Minibinder design against an N-acetyltransferase domain

The site on this N-acetyltransferase domain-containing protein from Bilateria poses two chemical problems side by side. A strand offers backbone groups that need hydrogen-bond partners, while the neighbouring helix mixes greasy and polar side chains that a binder must cover together. All structures and binding effects here are model predictions, and experiments might show something different.

Target sequence: MYQDCIVTECLQYPDFTCVVLYKKLIIGFGILVPDIGFEESYISFFLIRPEWRKAGIGTFMLYHLIQTSMGKDVTLHVSATNPALILYQKFGFKIEQFVQDFYDKYMTTGAKESRHALFLRLSR

Starting binder, 77 residues: MKVVLVEVDGNPLIVIYRGMSIKLSEEQRKMLKSAALKGYTEKDGKKGVTEDDFVVSEFDDNEEDLKELIKKLEKYN

A model of the two together, with the target as the first chain:
């Protein structure tokens, strides 16, 4: 379950987590995994409530997560239909790979979201 | 853990919890004030405010900062 994975990663990577609340409602949440390989880090979660996506919260959070990488490359997967792709590209992330059926294990019958991902890298 | 507050009229509005103490740039401070203004006016229906009405404060995990933070968060609804 996503909820169980989020709690586990928050406990594992507390120094690399960012939580944004508006009047006690969580409106943004992100986790960076700092050491997934040679000079690489990975954003495992980057979630912003839809009603807050045009208010600059995403830009603020992404700046912070990238800073926590301490100069390592930052990588991530994102659905090609996710509007956050535009934000990542504005930050200089480059598409390196198309990953067919990346999200397949999370999708239910009748889901309309893309099951494919783009793998992105911000070279540092 | 490091905390950033955005306040209006002495009341906390946005709370940000971060694991690292990384100083906010002036650009980041403006982003937070703009987001607070948008939420306060568009979502809560408040009027007559500008970005200058919002105060951004940063708190580290030292004793003095923690005491001040706790005092401010007691007003946080």
């Amino acid at each position: 379950m996503y909820q169980d994975c989020i709690v586990t990663e928050c406990l594992q990577y507390p120094d690399f987590t960012c939580v944004v609340l508006y009047k006690k409602l969580i409106i943004g949440f992100g986790i960076l995994v700092p050491d997934i390989g040679f000079e690489e880090s990975y954003i495992s979660f980057f979630l912003i409530r839809p009603e807050w996506r045009k208010a600059g919260i995403g830009t603020f959070m992404l700046y912070h997560l990238i800073q926590t990488s301490m100069g390592k490359d930052v990588t991530l997967h994102v659905s090609a239909t996710n509007p956050a792709l535009i934000l990542y590209q504005k930050f200089g992330f480059k598409i390196e790979q198309f990953v067919q059926d990346f999200y397949d294990k999370y999708m239910t019958t009748g889901a309309k979201e893309s099951r494919h991902a783009l793998f992105l890298r911000l070279s540092r | 853990m490091k905390v950033v507050l955005v306040e209006v009229d002495g009341n906390p509005l946005i709370v940000i919890y971060r694991g690292m103490s990384i100083k906010l740039s002036e650009e980041q401070r403006k982003m937070l004030k703009s987001a607070a203004l948008k939420g306060y006016t568009e979502k809560d229906g408040k009027k007559g405010v500008t970005e200058d009405d919002f105060v951004v404060s940063e708190f580290d995990d030292n004793e003095e900062d923690l005491k001040e933070l706790i005092k401010k968060l007691e007003k946080y609804n």

The binder's second strand and the glycine after it pair with the target's backbone from Thr17 to Lys23. Its first helix runs past the target's Phe60 and reaches Tyr22. Each design is made from the best so far, called the working design, and compared with it. All swaps are in the binder.

The first design carries I14E and I22L, and its predicted binding is judged far worse. Binder Ile14 rests against the target's Tyr22, and loop residue Ile22 against Gln67. The variant cannot be placed reliably. A charge at a greasy contact is a plausible cause, but the two swaps are not separated.

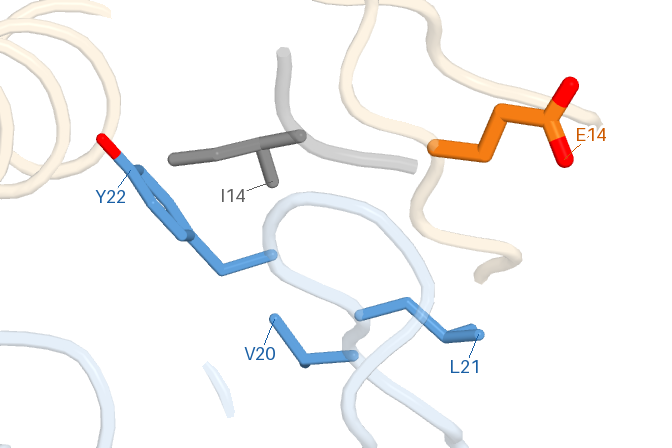
I14E laid onto the earlier pose near target Val20, Leu21 and Tyr22, with the old side chain gray, the new one orange and target residues blue. In every panel, a dashed line is a polar contact in that particular model; the text follows the consensus of the predictions, so the two can differ.

Following R18D, predicted binding is enhanced. On the binder's strand, Arg18 only leans against the target's His64, whereas Asp18 keeps that contact and adds a hydrogen bond. Histidine plausibly prefers a short acceptor to a long cation. This becomes the working design.

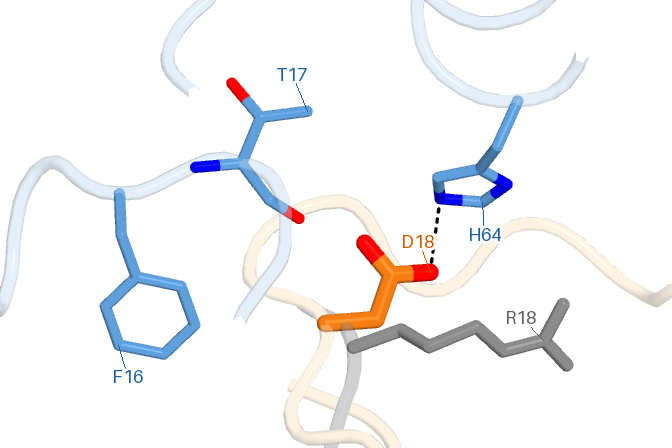
R18D beside target Phe16, Thr17 and His64.

The binder bearing M31S and F59Y is predicted to fall far short of the working design. In the first helix, Met31 covers the target's Thr59 and Phe60, which the smaller serine only grazes. Binder position 59 makes no lasting target contact with either ring. Lost coverage or an effect within the binder could be responsible.

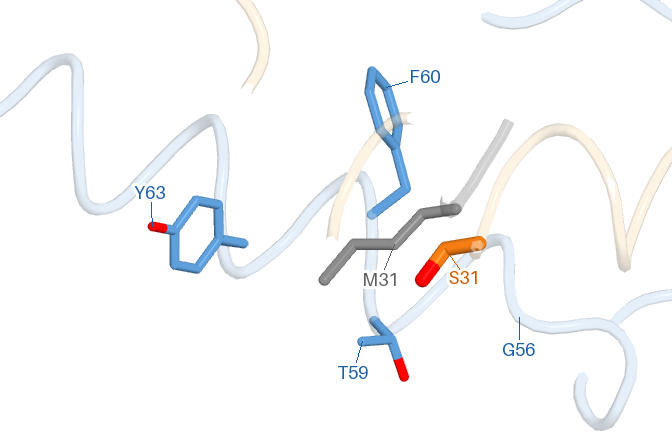
M31S near target Gly56, Thr59, Phe60 and Tyr63.

For V15R, Y17R and A35D, the forecast is much looser binding. Binder Val15 and Tyr17 form backbone hydrogen bonds with the target's Leu21 and Val19, and Ala35 fits against its Ala55 and Ile57. No dependable arrangement emerges. Three new charges near nonpolar surface may be too costly, though none can be singled out.

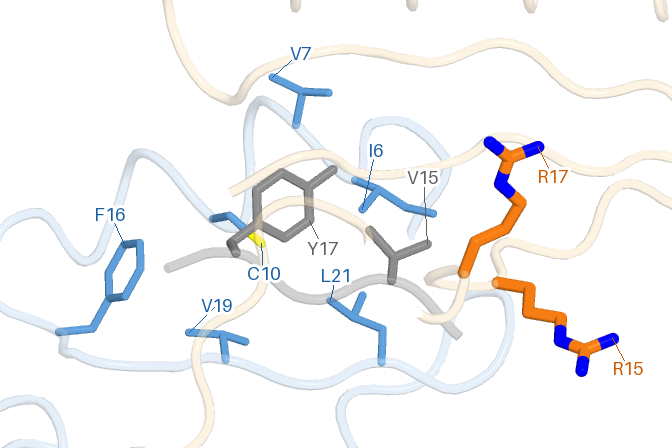
Y17R and V15R laid onto the earlier pose near target Cys10, Val19 and Leu21.

By the model's reckoning, V15D, Y17S and Q28M give a far weaker binder. The same two strand positions change, while binder Gln28, which touches the target's Phe60 and Tyr63, can no longer hydrogen-bond to His64 through its side chain. The complex is uncertain. Aspartate and serine favor strands less than valine and tyrosine do, which may contribute.

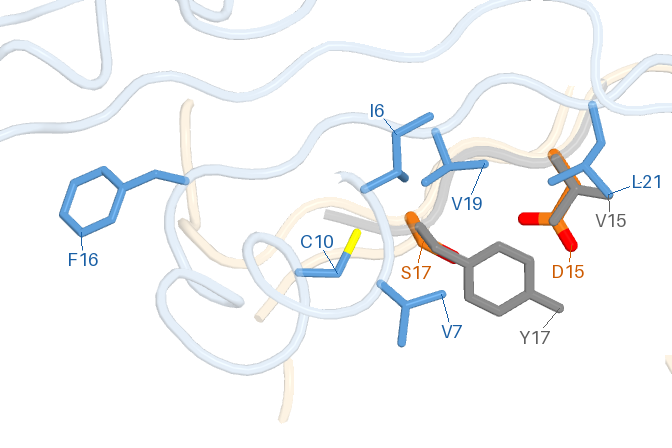
Y17S and V15D near target Cys10, Val19 and Leu21.

With I14A, Y76F and N77Q, predicted binding is rated far worse. Binder Ile14 contacts the target's Tyr22, Tyr76 lies along Lys23 and Lys24, and Asn77 brushes Lys24. The model finds no trustworthy fit. Alanine removes much of the surface facing Tyr22, though the changes at the chain's end may also matter.

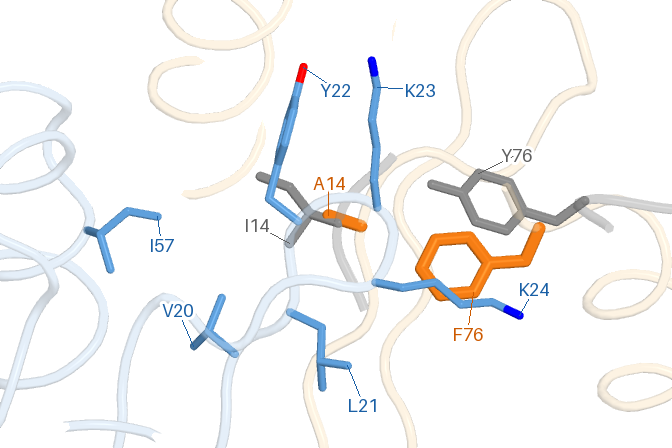
Y76F and I14A near target Tyr22, Lys23 and Lys24.

After I14Q and L32W, computed binding is greatly reduced, and again the binder has no settled position. Glutamine makes the contact with the target's Tyr22 polar, and tryptophan adds bulk where binder Leu32 meets the target's Phe60. Either could upset the fit.

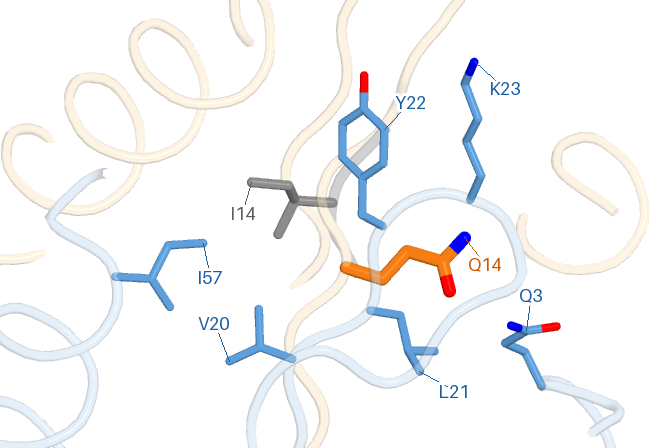
I14Q near target Val20, Tyr22 and Ile57.

The binder bearing D18L and E27I is predicted to outperform the working design. Leu18 gives up the hydrogen bond to the target's His64 but touches Cys18, Phe60 and His64 together. Binder position 27 has no persistent contact before or after. The wider nonpolar contact is the likelier explanation, although it is not isolated. Both swaps are carried forward.

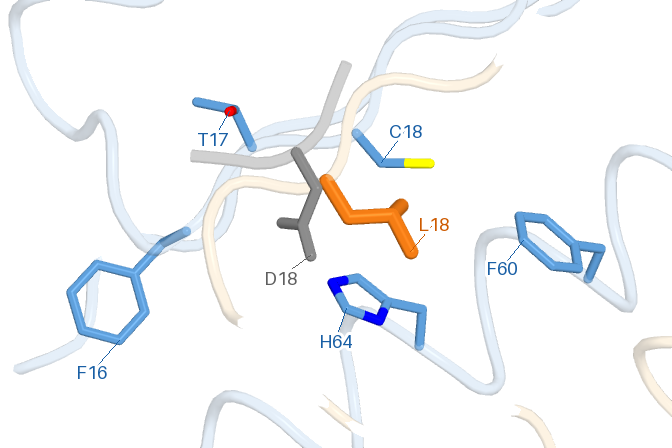
D18L among target Cys18, Phe60 and His64.

For Y17F, L32G and L37K, much looser binding is expected, with no reliable docking. Binder Tyr17, beside the target's Leu21, loses only a hydroxyl, and Leu37 has no regular target contact. Glycine at 32 removes a side chain from the target's Phe60 and tends to destabilize helices, making it the leading suspect.

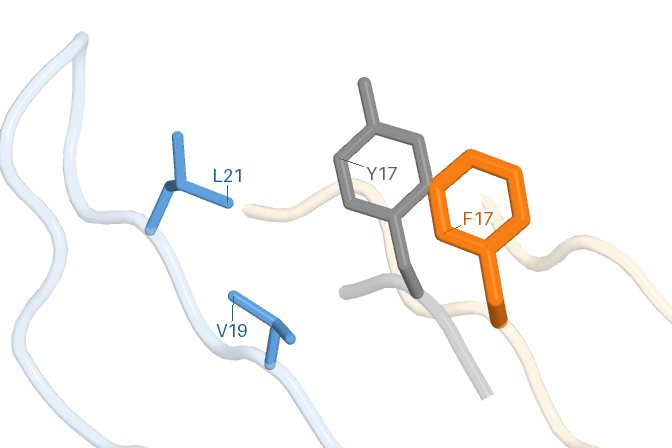
Y17F laid onto the earlier pose beside target Val19 and Leu21.

The model reckons the Y17F, L18N and A35V variant a weaker binder. Binder Phe17 preserves the tyrosine's contacts, and Val35 keeps the target's Ile57 while trading Ala55 for Trp52 and Gly56. Asn18 retains His64 but loses Cys18 and Phe60. That loss may outweigh the new hydrogen bonds from binder Gln28 and Lys38.

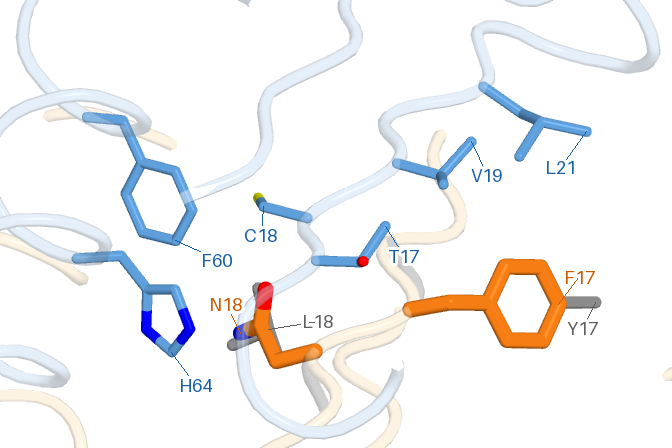
Y17F and L18N near target Cys18, Leu21, Phe60 and His64.

Next come V15R, M31S and V55E, whose predicted binding is judged better. Binder Arg15 keeps the backbone bond to the target's Leu21, Ser31 still meets Gly56 and Thr59, and position 55 has no stable contact. Elsewhere, binder Ala35 gains a backbone bond to the target's Ala55, and the second helix reaches Cys10 and Leu11, while Tyr76 leaves Lys23. A small reseating may explain the gain. All three swaps enter the working design. V15R and M31S each appeared in a much poorer design earlier, so their context evidently matters.

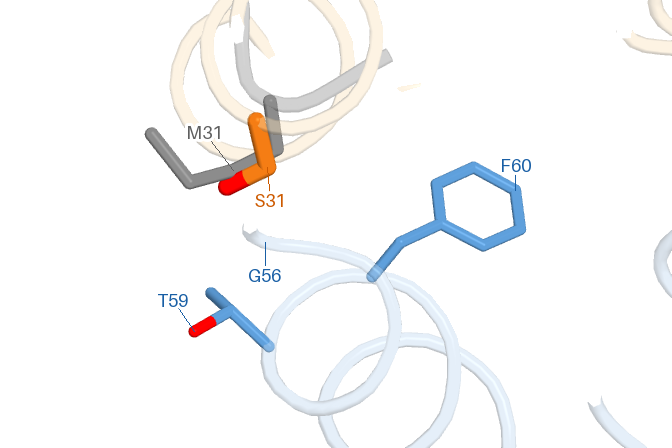
M31S beside target Gly56, Thr59 and Phe60.

Following L13N and I14Y, predicted binding drops sharply, and the placement becomes uncertain. Both binder residues normally touch the target's Tyr22, and Leu13 also pairs with the backbone of Lys23. A polar side chain and a bulky ring may disrupt this end of the strand. All four replacements for Ile14 have fared badly, though never tested alone.

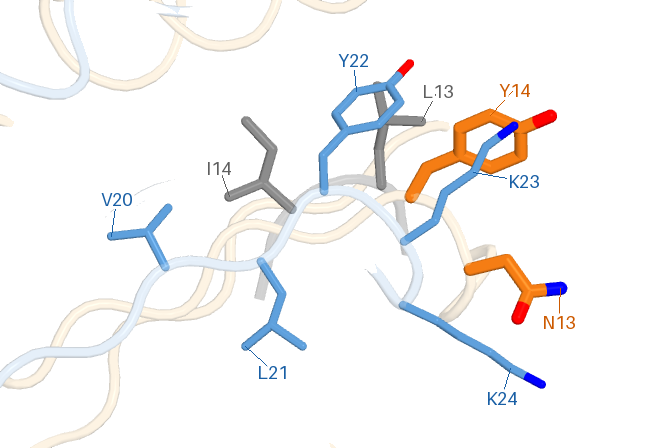
L13N and I14Y laid onto the earlier pose near target Leu21, Tyr22 and Lys23.

The binder bearing L18K is predicted to underperform by a wide margin. Lysine keeps only the target's His64, losing Cys18 and Phe60, and the binder's second helix loses contact with Cys10, Leu11 and Ile26. Because this swap stands alone, it is strong evidence that leucine suits the position better than a long cation, in keeping with the earlier gain on removing arginine.

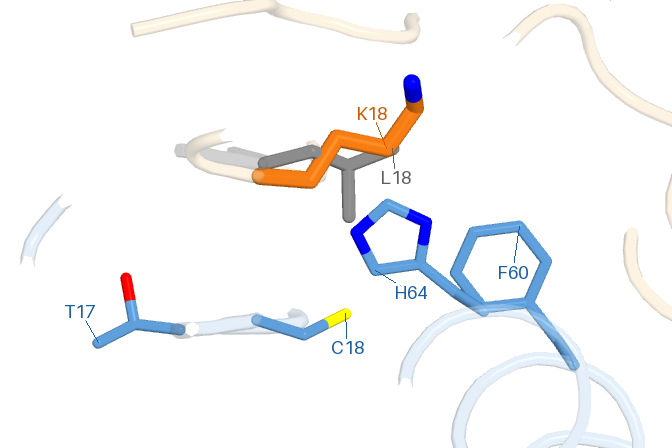
L18K near target Cys18, Phe60 and His64.

For L13I and S25R, the forecast is looser binding. Binder Ile13 keeps the target's Tyr22 and the backbone bond to Lys23, but loses its other contact with that lysine. In the loop, Ser25 sits against the target's Tyr63, which arginine hardly reaches. Binder Ile14 also loses Tyr22, and Gln28 its bond to Phe60. Several small losses may add up.

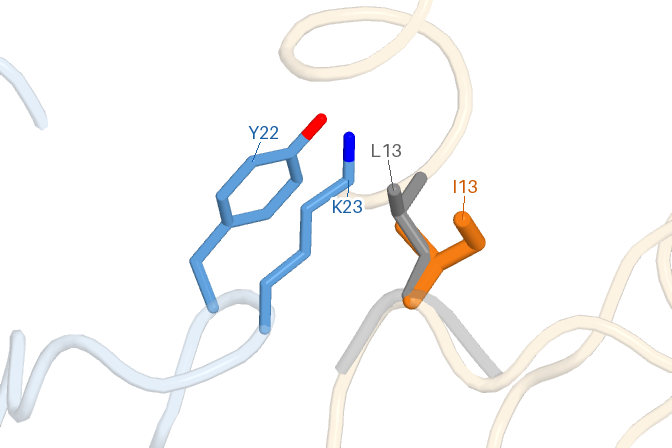
L13I beside target Tyr22 and Lys23.

By the model's estimate, L13I, R15L and K38F bind about as well as the working design, which stays. Binder Ile13 behaves as before, Leu15 preserves the backbone bond to the target's Leu21, and Phe38 adds Glu51 and Trp52 to the lysine's contact with Ala55. Losses at Cys10 and Leu11 may offset these gains. The tie suggests that L13I is tolerable and that position 15 needs no charge.

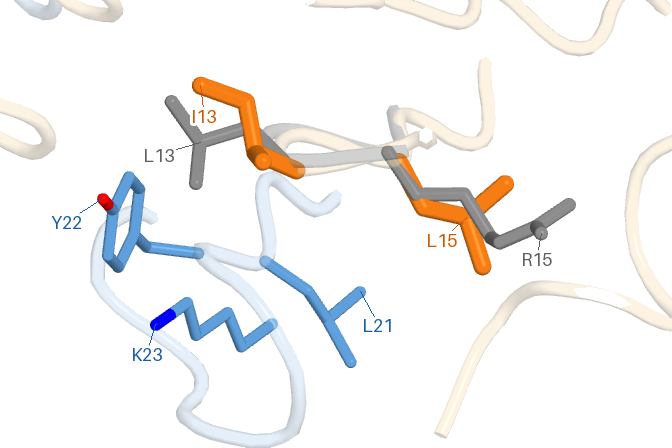
L13I and R15L beside target Leu21, Tyr22 and Lys23.

With I22K, K38E and L66F, predicted binding is assessed as worse. Binder Ile22 spans the target's His64, Gln67 and Thr68, and lysine holds none of them. Glu38 still touches Ala55, while position 66 moves from Pro14 to Cys10 and Val19. The lost loop contact is a likely cost, as may be the approach of binder Glu63 to the like-charged target Asp15.

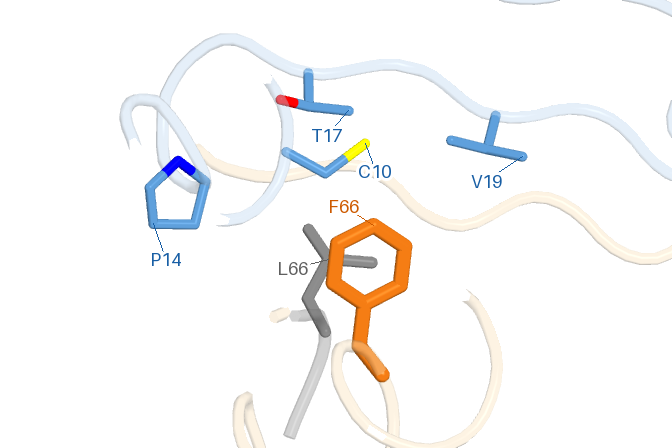
L66F near target Cys10, Pro14 and Val19.

After L13F and D44Y, computed binding is essentially unaltered, and neither swap is kept. Binder Phe13 touches the target's Tyr22 and Trp52 but loses the backbone bond to Lys23. Tyr44 gives up the aspartate's salt bridge to Lys23 and hydrogen bond to Tyr22, and binder Gly39 and Tyr40 lose their bonds to Tyr22 too. Binder Ile14 shifts from Tyr22 to Trp52. New nonpolar contacts may compensate for the polar ones.

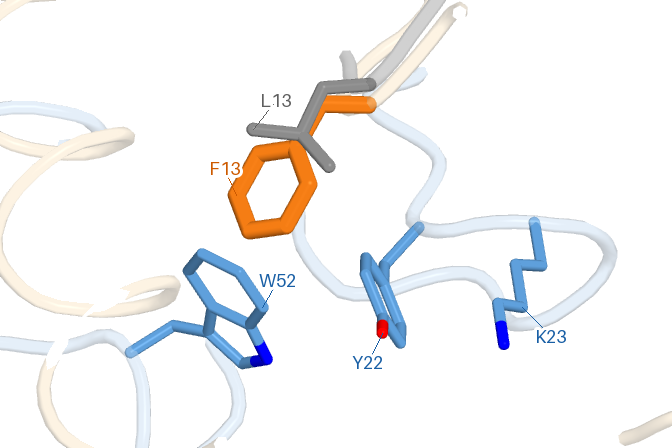
L13F near target Tyr22, Lys23 and Trp52.

The binder bearing R15H and I16K is predicted to perform far below the working design, with no credible binding position. Binder position 15 has accommodated valine, arginine and leucine. Ile16, however, sits against the target's Val20 and Phe60, so burying a lysine there seems the more probable cause.

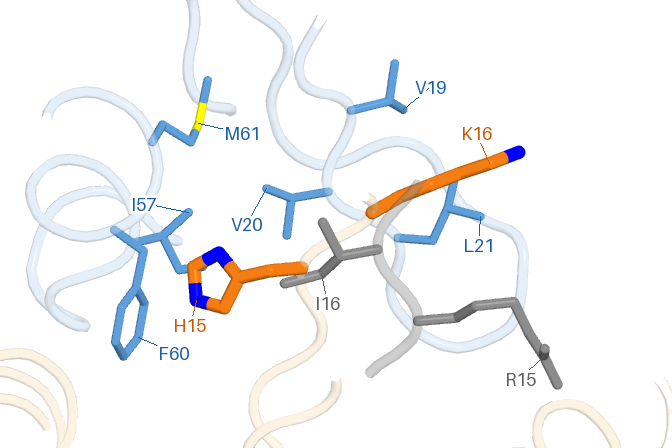
I16K and R15H near target Val20, Leu21 and Phe60.

For L13F and G19N, much looser binding is predicted. The binder shifts, and neither new residue holds a target contact. Binder Gly19 had bonded to the backbone of the target's Thr17, but Met1 now pairs with Thr17 and Val19 instead. Since L13F was tolerated alongside D44Y, suspicion falls on replacing glycine, which allows backbone angles that most residues resist.

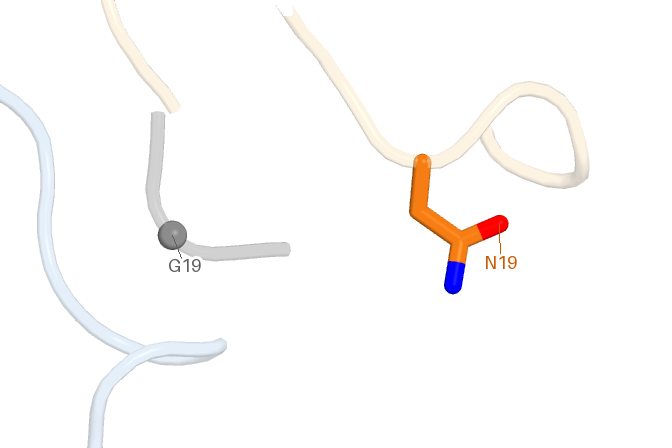
G19N, with the old binder laid onto the new pose and no target residue close enough to draw.

The best design overall is the one formed by V15R, M31S and V55E, which also carries E27I and Leu18 in place of the original arginine. It is predicted to bind far better than the start, with a confidently modelled interface.

Final binder: MKVVLVEVDGNPLIRIYLGMSIKLSEIQRKSLKSAALKGYTEKDGKKGVTEDDFEVSEFDDNEEDLKELIKKLEKYN

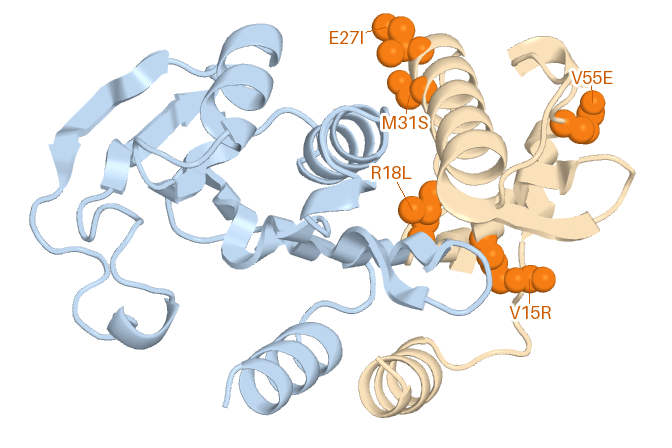
The final complex, with the target pale blue, the binder pale orange and side chains that differ from the start as orange spheres.

The predictions favor a binder strand that pairs with the target's Thr17, Val19, Leu21 and Lys23 and turns nonpolar side chains toward the nearby helix. The best-supported choice is leucine at binder position 18, against the target's Cys18, Phe60 and His64, where lysine and arginine are best avoided. Evidence from combined swaps favors keeping binder Ile14 by Tyr22, Ile16 and Leu32 by Phe60, Ile22 by His64, Gln67 and Thr68, an aromatic ring at 17 and glycine at 19.

Small residues at binder positions 31 and 35 fit the target's surface from Ala55 to Thr59, although serine's benefit at 31 is unproven. Positions 13, 15 and 38 appear more forgiving, and the salt bridge from binder Asp44 looks replaceable in at least one setting. The predictions weigh against putting charge into the greasy contacts, greatly changing the size of Ile14 or Leu32, and disturbing the strand pairing.